The target is a YdhG-like domain-containing protein: MEKMTVDEFVEAKVLTEYQPVVAMIRDLMKECAPDAEEVISYGLPAYRGNHLLAVISPTKKHITLAFARGVEFEDEYGLLQGVGKVSKHVKIKSLDTANEEALRYYINQALEFDAK

The starting binder is a nanobody, numbered sequentially along its chain: QVQLVESGGGLVQPGGSLRLSCAASGFTFSDYSMNWVRQPPGKGLEWVSDIGPDGGTQTYADSVEGRFTIIRDNDKKMVYLQMTSLKTEDTAVYYCARGHRFKDDGTYILILDYEGQGTQVTVSS

Structure prediction before any mutation:
């Protein structure tokens, strides 16, 4: 059932030590993309504007924020990873190591390409 | 404008076969991985299969491996799903989707940016 909320997902599926990282990402998405729809899509939290913007994926070692059009981004901070022709992602291991300025920069680009 | 249009769904008995088609337009088809996903009645979307841009790699969900075959024709900009040995649990709306799946620390992340309207497959006696 894909009617699980993102709050329920975080409680059930995200290790306690990474829950603050997800909270930070969700706050950045609300700040940068207030009109985006936050849903569970294919079992993961996702953000949709006109199209898919981003997906949050927890692991045992980090939180991944994947950008559906990340290949199109300028990568001033050098944090984008991935070998595909469409998406790129950033791995966040803790609040202390997170680069919120970079994440804001990437989220704003996702919005620019979504509006086109 | 990216457009994906599925067809070929229908009513079939258990053990039967169907071939789904997806016509793609509005993008450079050979640059993208393509996927089939499905939504069973009253349930969420689940991933079924993908095929790489040149058709050289195909992967399948465990529940369909050995029964379903994904095929692409880059000249015609088409994706197909050949389904055999159909079961009642295969009943779903099937969607063609552009995007890819990648593995991150043992977890698969599915990035699908466009999908069609779907085609209904009903497997029933």
């Amino acid at each position: 059932m894909e009617k699980m909320t993102v709050d329920e997902f975080v409680e059930a599926k995200v290790l306690t030590e990474y829950q603050p990282v997800v909270a930070m990402i969700r706050d950045l998405m609300k700040e940068c993309a207030p009109d985006a729809e936050e849903v569970i899509s294919y079992g993961l939290p996702a953000y949709r504007g006109n199209h898919l913007l981003a997906v949050i994926s927890p692991t045992k070692k980090h939180i991944t924020l994947a950008f559906a059009r990340g290949v199109e981004f300028e990568d001033e901070y050098g944090l984008l990873q991935g070998v595909g022709k469409v998406s790129k992602h950033v791995k966040i291991k803790s609040l202390d190591t997170a680069n919120e300025e970079a994440l804001r920069y990437y989220i704003n680009q996702a919005l620019e390409f979504d509006a086109k | 404008q990216v457009q994906l249009v599925e067809s070929g769904g229908g009513l079939v008995q258990p053990g039967g076969s169907l071939r789904l088609s997806c016509a793609a337009s509005g993008f450079t088809f050979s640059d993208y991985s393509m996927n089939w996903v499905r939504q069973p009645p009253g349930k969420g979307l689940e991933w079924v299969s993908d095929i790489g841009p040149d058709g050289g790699t195909q992967t399948y969900a465990d529940s369909v491996e050995g029964r379903f075959t994904i095929i692409r024709d880059n000249d015609k900009k088409m994706v197909y799903l050949q389904m055999t040995s159909l079961k009642t649990e295969d009943t779903a709306v099937y969607y063609c989707a552009r995007g890819h799946r990648f593995k991150d620390d043992g977890t698969y992340i599915l990035i699908l940016d466009y999908e069609g309207q779907g085609t209904q497959v009903t497997v029933s006696s």

All structures and binding changes here are computed predictions, not laboratory measurements.

After D105L, does the binder bind the target more or less avidly? Less avidly, the prediction suggests. Binder D105 hydrogen-bonds to target T59 and rests against T59 and K61, and with leucine there the binder cannot be placed reliably. This polar loop probably suits a greasy side chain poorly. The starting design remains the incumbent, the best so far, on which the next round builds.

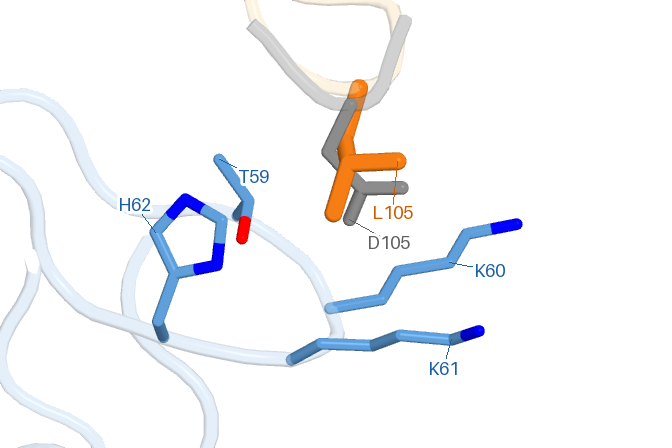
D105L beside target T59, K60, K61 and H62, with the old side chain gray, the new one orange and target residues blue. Only one of the repeated predictions is pictured each time, with dashes for its possible hydrogen bonds; the description keeps to bonds found in a majority of the models.

What consequence does P53D have for binding? Essentially none is predicted. Binder P53 has no steady partner, while the aspartate forms a salt bridge with target K85. That pairing may only repay the cost of taking both charges out of water. The mutation is not kept.

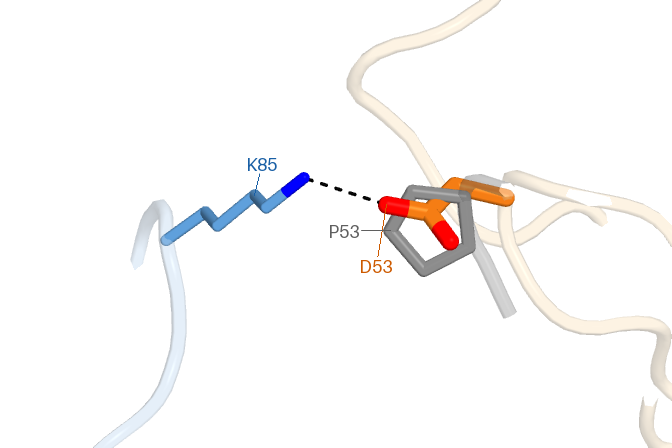
P53D beside target K85.

Does K103V+D104T make this a better binder? No, a far worse one is predicted, with no dependable binding arrangement. Binder K103 has no lasting contact to lose, but D104 hydrogen-bonds to target H62 and T64 and pairs with the charge of K91. Losing that carboxylate is the likelier cause, though the two mutations are not tested apart.

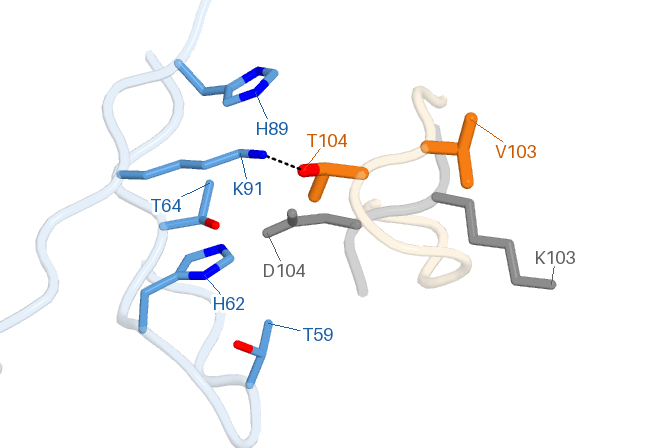
K103V+D104T with target T59, H62, T64, H89 and K91.

After H100D+T107M, is the target bound more or less avidly? More avidly, by prediction. The binder shifts, and where its H100 touched and hydrogen-bonded to target S87 alone, D100 lies along the loop from G84 to S87, bonding to S87 and to the backbone of K85, V86 and S87. Binder T107 only grazed target S57 and P58, and M107 finds no steady partner. A carboxylate suits a loop's backbone NH groups, which may explain the gain, but the credit belongs to the pair. Both mutations enter the incumbent.

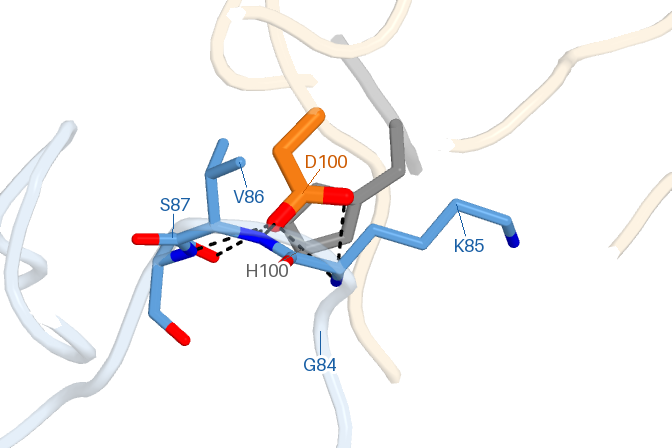
H100D against target G84, K85, V86 and S87.

What does D100G+D113T do to binding? Predicted binding becomes much weaker, and the binder has no convincing placement. Glycine removes the side chain with which binder D100 holds the target's G84 to S87 loop. Threonine replaces D113, which leans on target L52 and hydrogen-bonds to its backbone. Either loss could matter.

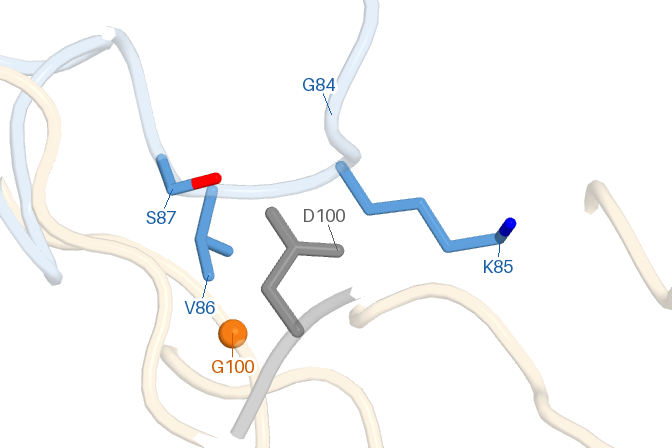
D100G, with the variant laid onto the earlier design's pose, beside target G84 to S87.

Does D113T alone make a better binder? No, a worse one, as modelled. The hydrogen bond to the backbone of target L52 goes, and threonine merely brushes Y42 and L52. Binder E115 also loses its hydrogen bond to target Y42. The drop is smaller than in the previous round, which suggests that D100G does harm of its own there.

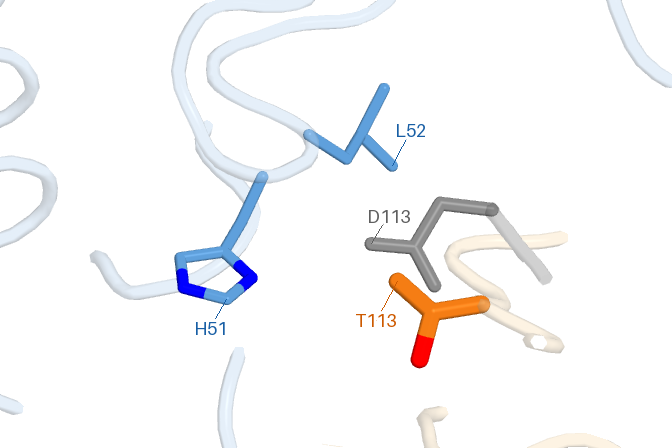
D113T near target H51 and L52.

After Y32Q+I51Q, does the binder hold on more or less avidly? Apparently neither; computed binding looks about unchanged. Binder Y32 rests on target R69, whereas Q32 only skims R69 and V86. Binder position 51 hardly reaches target K85 with either side chain. Neither position seems decisive in this arrangement, and the incumbent stays.

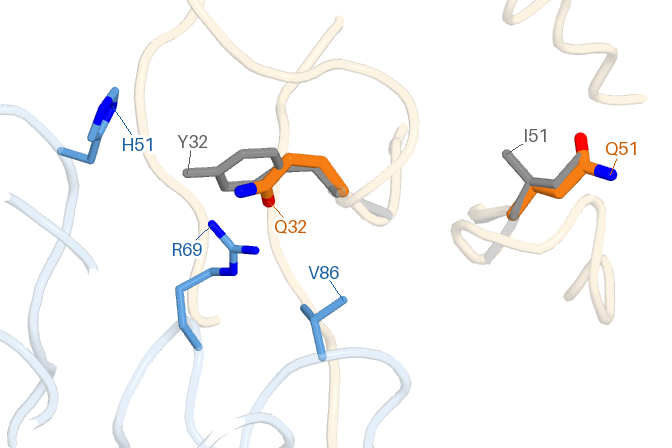
Y32Q+I51Q with target H51, R69 and V86.

What consequence does L112P have for binding? Modelled binding becomes stronger. Leucine touches target Y42, while proline touches both Y42 and L52. The binder shifts so that its L45 makes a backbone-to-backbone hydrogen bond with target Y42, and its Y32 and K43 meet target K85 and M1 respectively, although D100 gives up part of its hold on the target loop. Proline restricts the backbone and may steady the binder's long third loop in a suitable shape. L112P joins the incumbent.

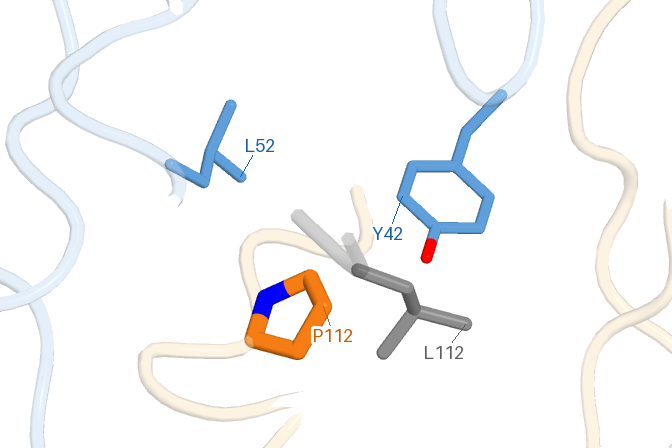
L112P beside target Y42 and L52.

Does I111L improve the binder? No, it is predicted to worsen it. Binder I111 sits against target V55, A66, A68 and S87. Leucine keeps these and also reaches L52 and F67, but binder P112 loses its contact with target L52. Leucine branches farther from the backbone and may crowd its neighbour, so touching more residues need not mean fitting better.

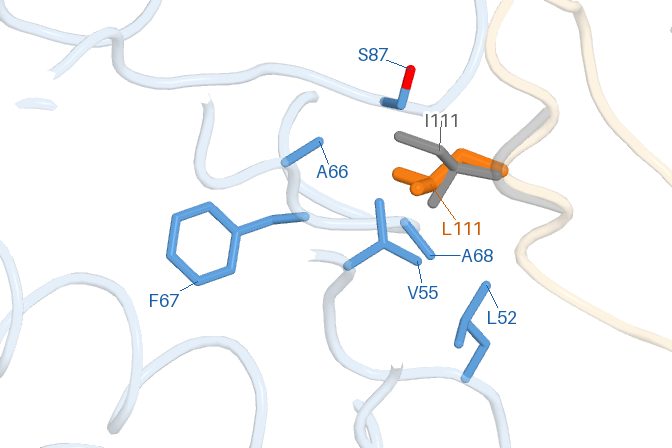
I111L among target L52, V55, A66, F67, A68 and S87.

After D100H+K103T, is binding more or less avid? Far less avid in the prediction, which yields no trustworthy complex. Binder D100 hydrogen-bonds to the backbone of target K85, while K103 has no steady contact. Suspicion falls on the return to histidine, consistent with the earlier gain from H100D+T107M, but K103T cannot be cleared.

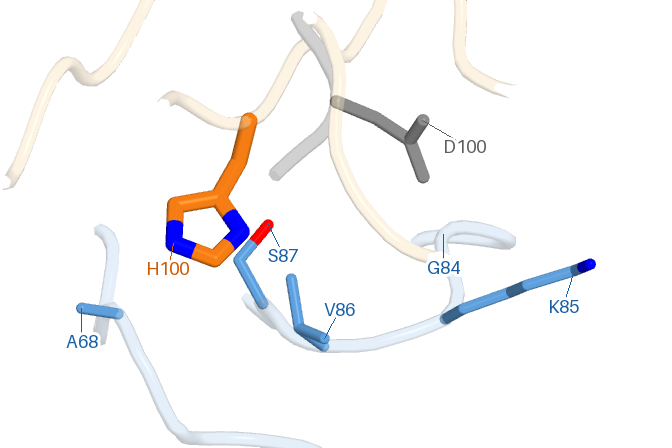
D100H with target A68 and G84 to S87.

What effect does L110N+I111V have on binding? Computed binding becomes much weaker. Binder L110 lies against target Y42, and asparagine makes no lasting contact. At binder 111, valine keeps target A68 and S87 but not V55 or A66. Binder L45 also loses its backbone bond to target Y42, and binder I109 and P112 come away from target L44 and L52. D100 gains loop contacts, apparently too little to offset the loosened nonpolar packing. This round alone cannot divide the blame.

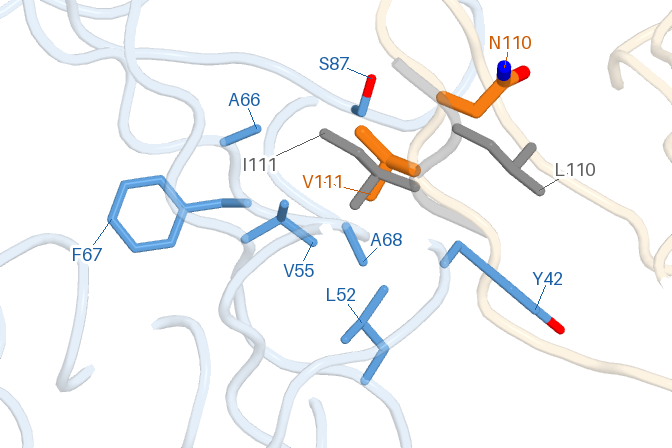
L110N+I111V with target Y42, L52, V55, A66, F67, A68 and S87.

Does G52S make this a better binder? No, it is predicted to be much the same. Neither glycine nor serine at binder 52 steadily touches the target. Binder D113 loses a contact with target R69 at no evident cost, and the incumbent stands.

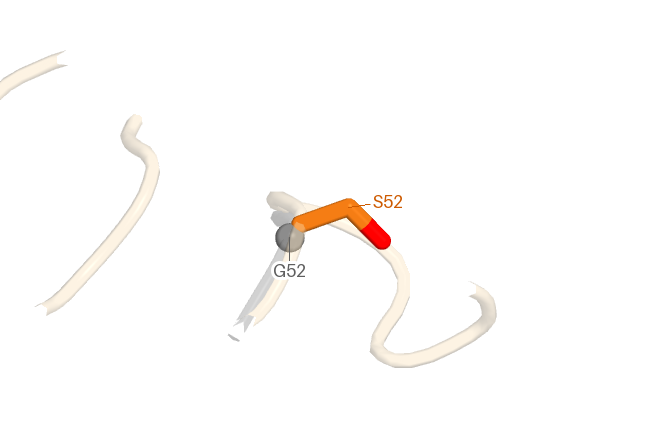
G52S, with no target residue close enough to be drawn.

After L110R+Y114D, does the binder bind more or less avidly? Less avidly, as computed. Arginine gives up the contact of binder L110 with target Y42, and binder L45 loses its hold on Y42 too. Binder Y114 lies against target H51 and R69 and hydrogen-bonds to R69, whereas aspartate offers only a hydrogen bond to H51. New contacts from binder D31 and D100 do not compensate. Both mutations trade packing surface for charge, and either may be responsible.

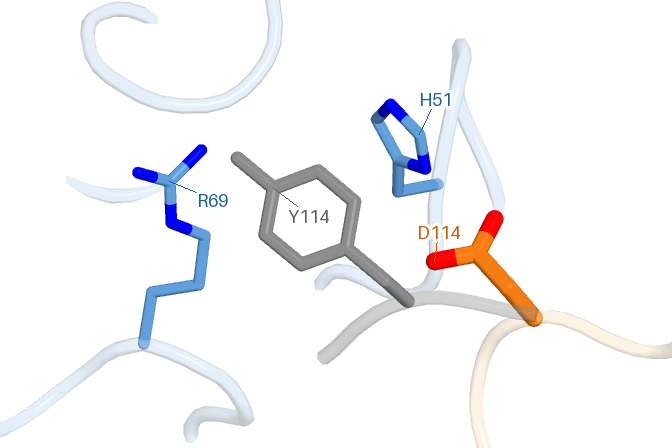
Y114D beside target H51 and R69.

What consequence does D105N have for binding? It is expected to become weaker. Asparagine still touches target T59 but lacks the aspartate's hydrogen bond to the backbone of K60, and binder D113 slips off target R69. Since leucine also fares worse here, the negative charge itself probably helps beside target K60 and K61.

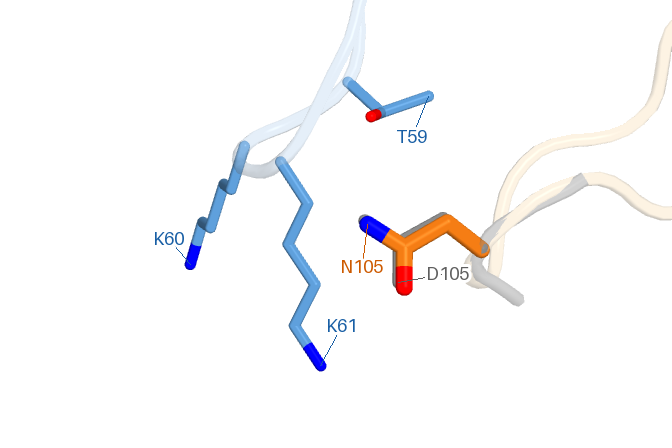
D105N next to target T59, K60 and K61.

Does Y114A yield a better binder? No, a far worse one, by prediction. Alanine keeps neither the tyrosine's packing against target H51 and R69 nor its hydrogen bond to R69. Binder Y32 leaves target K85 and V86, and binder K43 leaves target M1, although D100 gains loop contacts. This single mutation shows that the tyrosine matters, perhaps by bracing the whole binder's orientation.

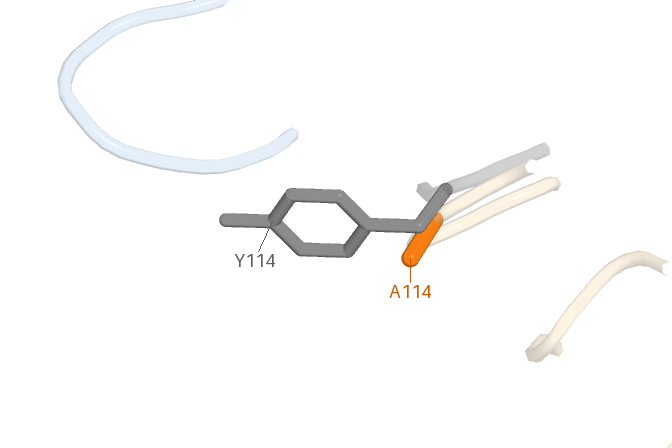
Y114A, with the old binder laid onto the new pose and no target residue close enough to be drawn.

After P112F+Y114K, is the target held more or less avidly? Less avidly, the modelling suggests. Phenylalanine keeps the proline's contact with target Y42 but not L52, and lysine replaces none of the tyrosine's contacts, possibly because target R69 is also positive. The binder shifts: its D31 and Y32 engage target R69 and its S33 meets K85, while Y32 leaves K85 and V86 and binder V37 leaves Y42. The new contacts may be why the loss is milder than with Y114A.

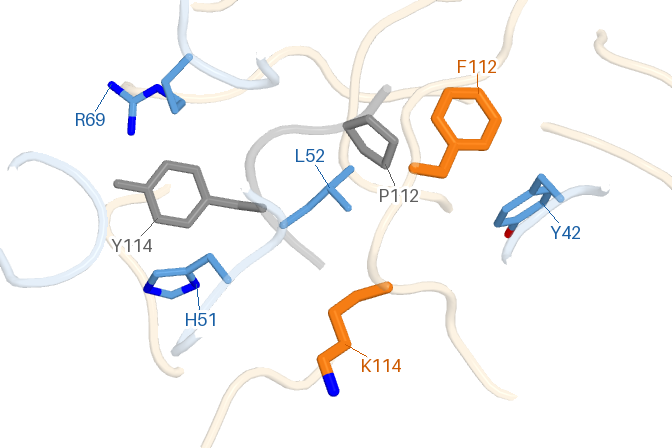
P112F+Y114K with target Y42, H51, L52 and R69.

What does I111V alone do to binding? Predicted binding becomes stronger. Valine touches target V55, A66, A68 and S87, just as isoleucine does. Elsewhere, binder D100 gains target G84 and binder Y114 stops packing against target R69. These contacts do not clearly explain the gain, though a smaller side chain may sit more comfortably. The result also points to L110N as the damaging part of L110N+I111V, which is built on the same design. I111V enters the incumbent.

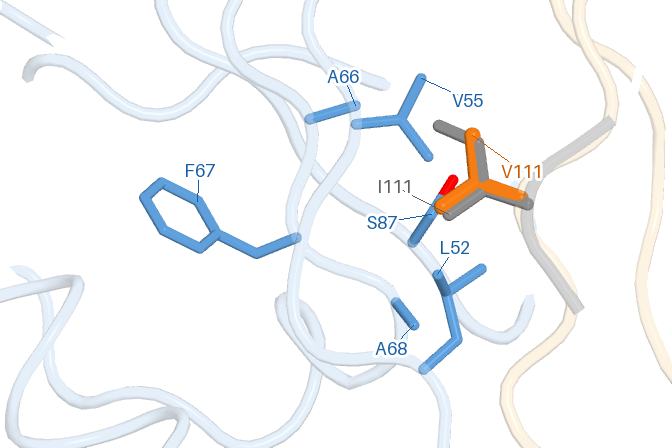
I111V among target L52, V55, A66, F67, A68 and S87.

Does V111I+P112D make this a better binder? No, a far worse one is predicted. Isoleucine keeps the valine's contacts but reverses the previous round's mutation. Aspartate swaps the proline's packing against target Y42 and L52 for a hydrogen bond to Y42, while binder E115 loses its own bond to that tyrosine. Added contacts from binder D31 and D100 do not rescue the design. The size of the drop suggests a further cost from replacing proline with a charge on this nonpolar patch.

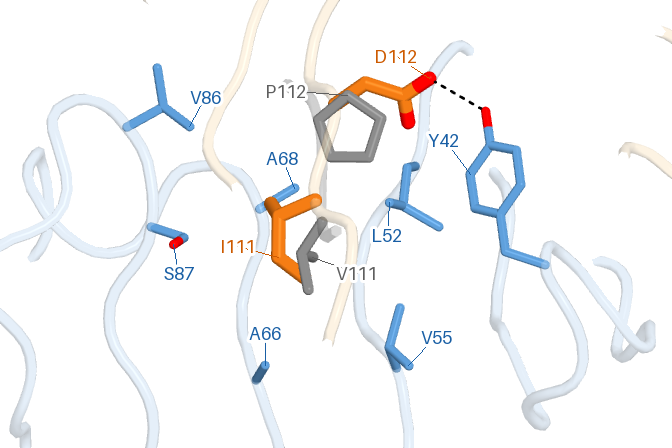
V111I+P112D with target Y42, L52, V55, A66, A68, V86 and S87.

The best design overall carries H100D+T107M+I111V+P112 in place of the starting residues, the proline coming from L112P. It has a confidently modelled interface and is predicted to bind far better than the start: QVQLVESGGGLVQPGGSLRLSCAASGFTFSDYSMNWVRQPPGKGLEWVSDIGPDGGTQTYADSVEGRFTIIRDNDKKMVYLQMTSLKTEDTAVYYCARGDRFKDDGMYILVPDYEGQGTQVTVSS

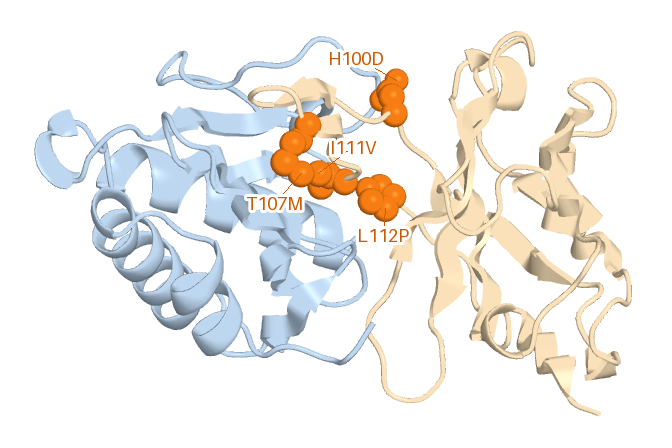
The whole final complex, with the target pale blue, the binder pale orange and the side chains that differ from the start as orange spheres.

The predictions favor a binder with a compact nonpolar centre at positions 110 to 112: leucine against target Y42, valine against V55, A66, A68 and S87, and proline against Y42 and L52. Binder V37, L45 and E115 also gather around target Y42, and binder F102 and I109 add packing, though none of these is mutated here. Beside this centre, the predictions favor tyrosine at binder 114, facing target H51 and R69.

They also favor aspartates at binder 100, for the target's G84 to S87 loop; at 104, for target H62 and T64; at 105, for target T59 and K60; and at 113, which ends up against target A68, R69 and V86. Single mutations support 105 and 113, while the evidence for 100 and 104 comes from pairs.

The changes to avoid, on these predictions, are polar or charged side chains at binder 110 or 112, leucine at 111, removal of the ring at 114 and loss of those aspartates. An extra salt bridge or a broader hold on the target's K85 loop is no substitute for good packing at the centre.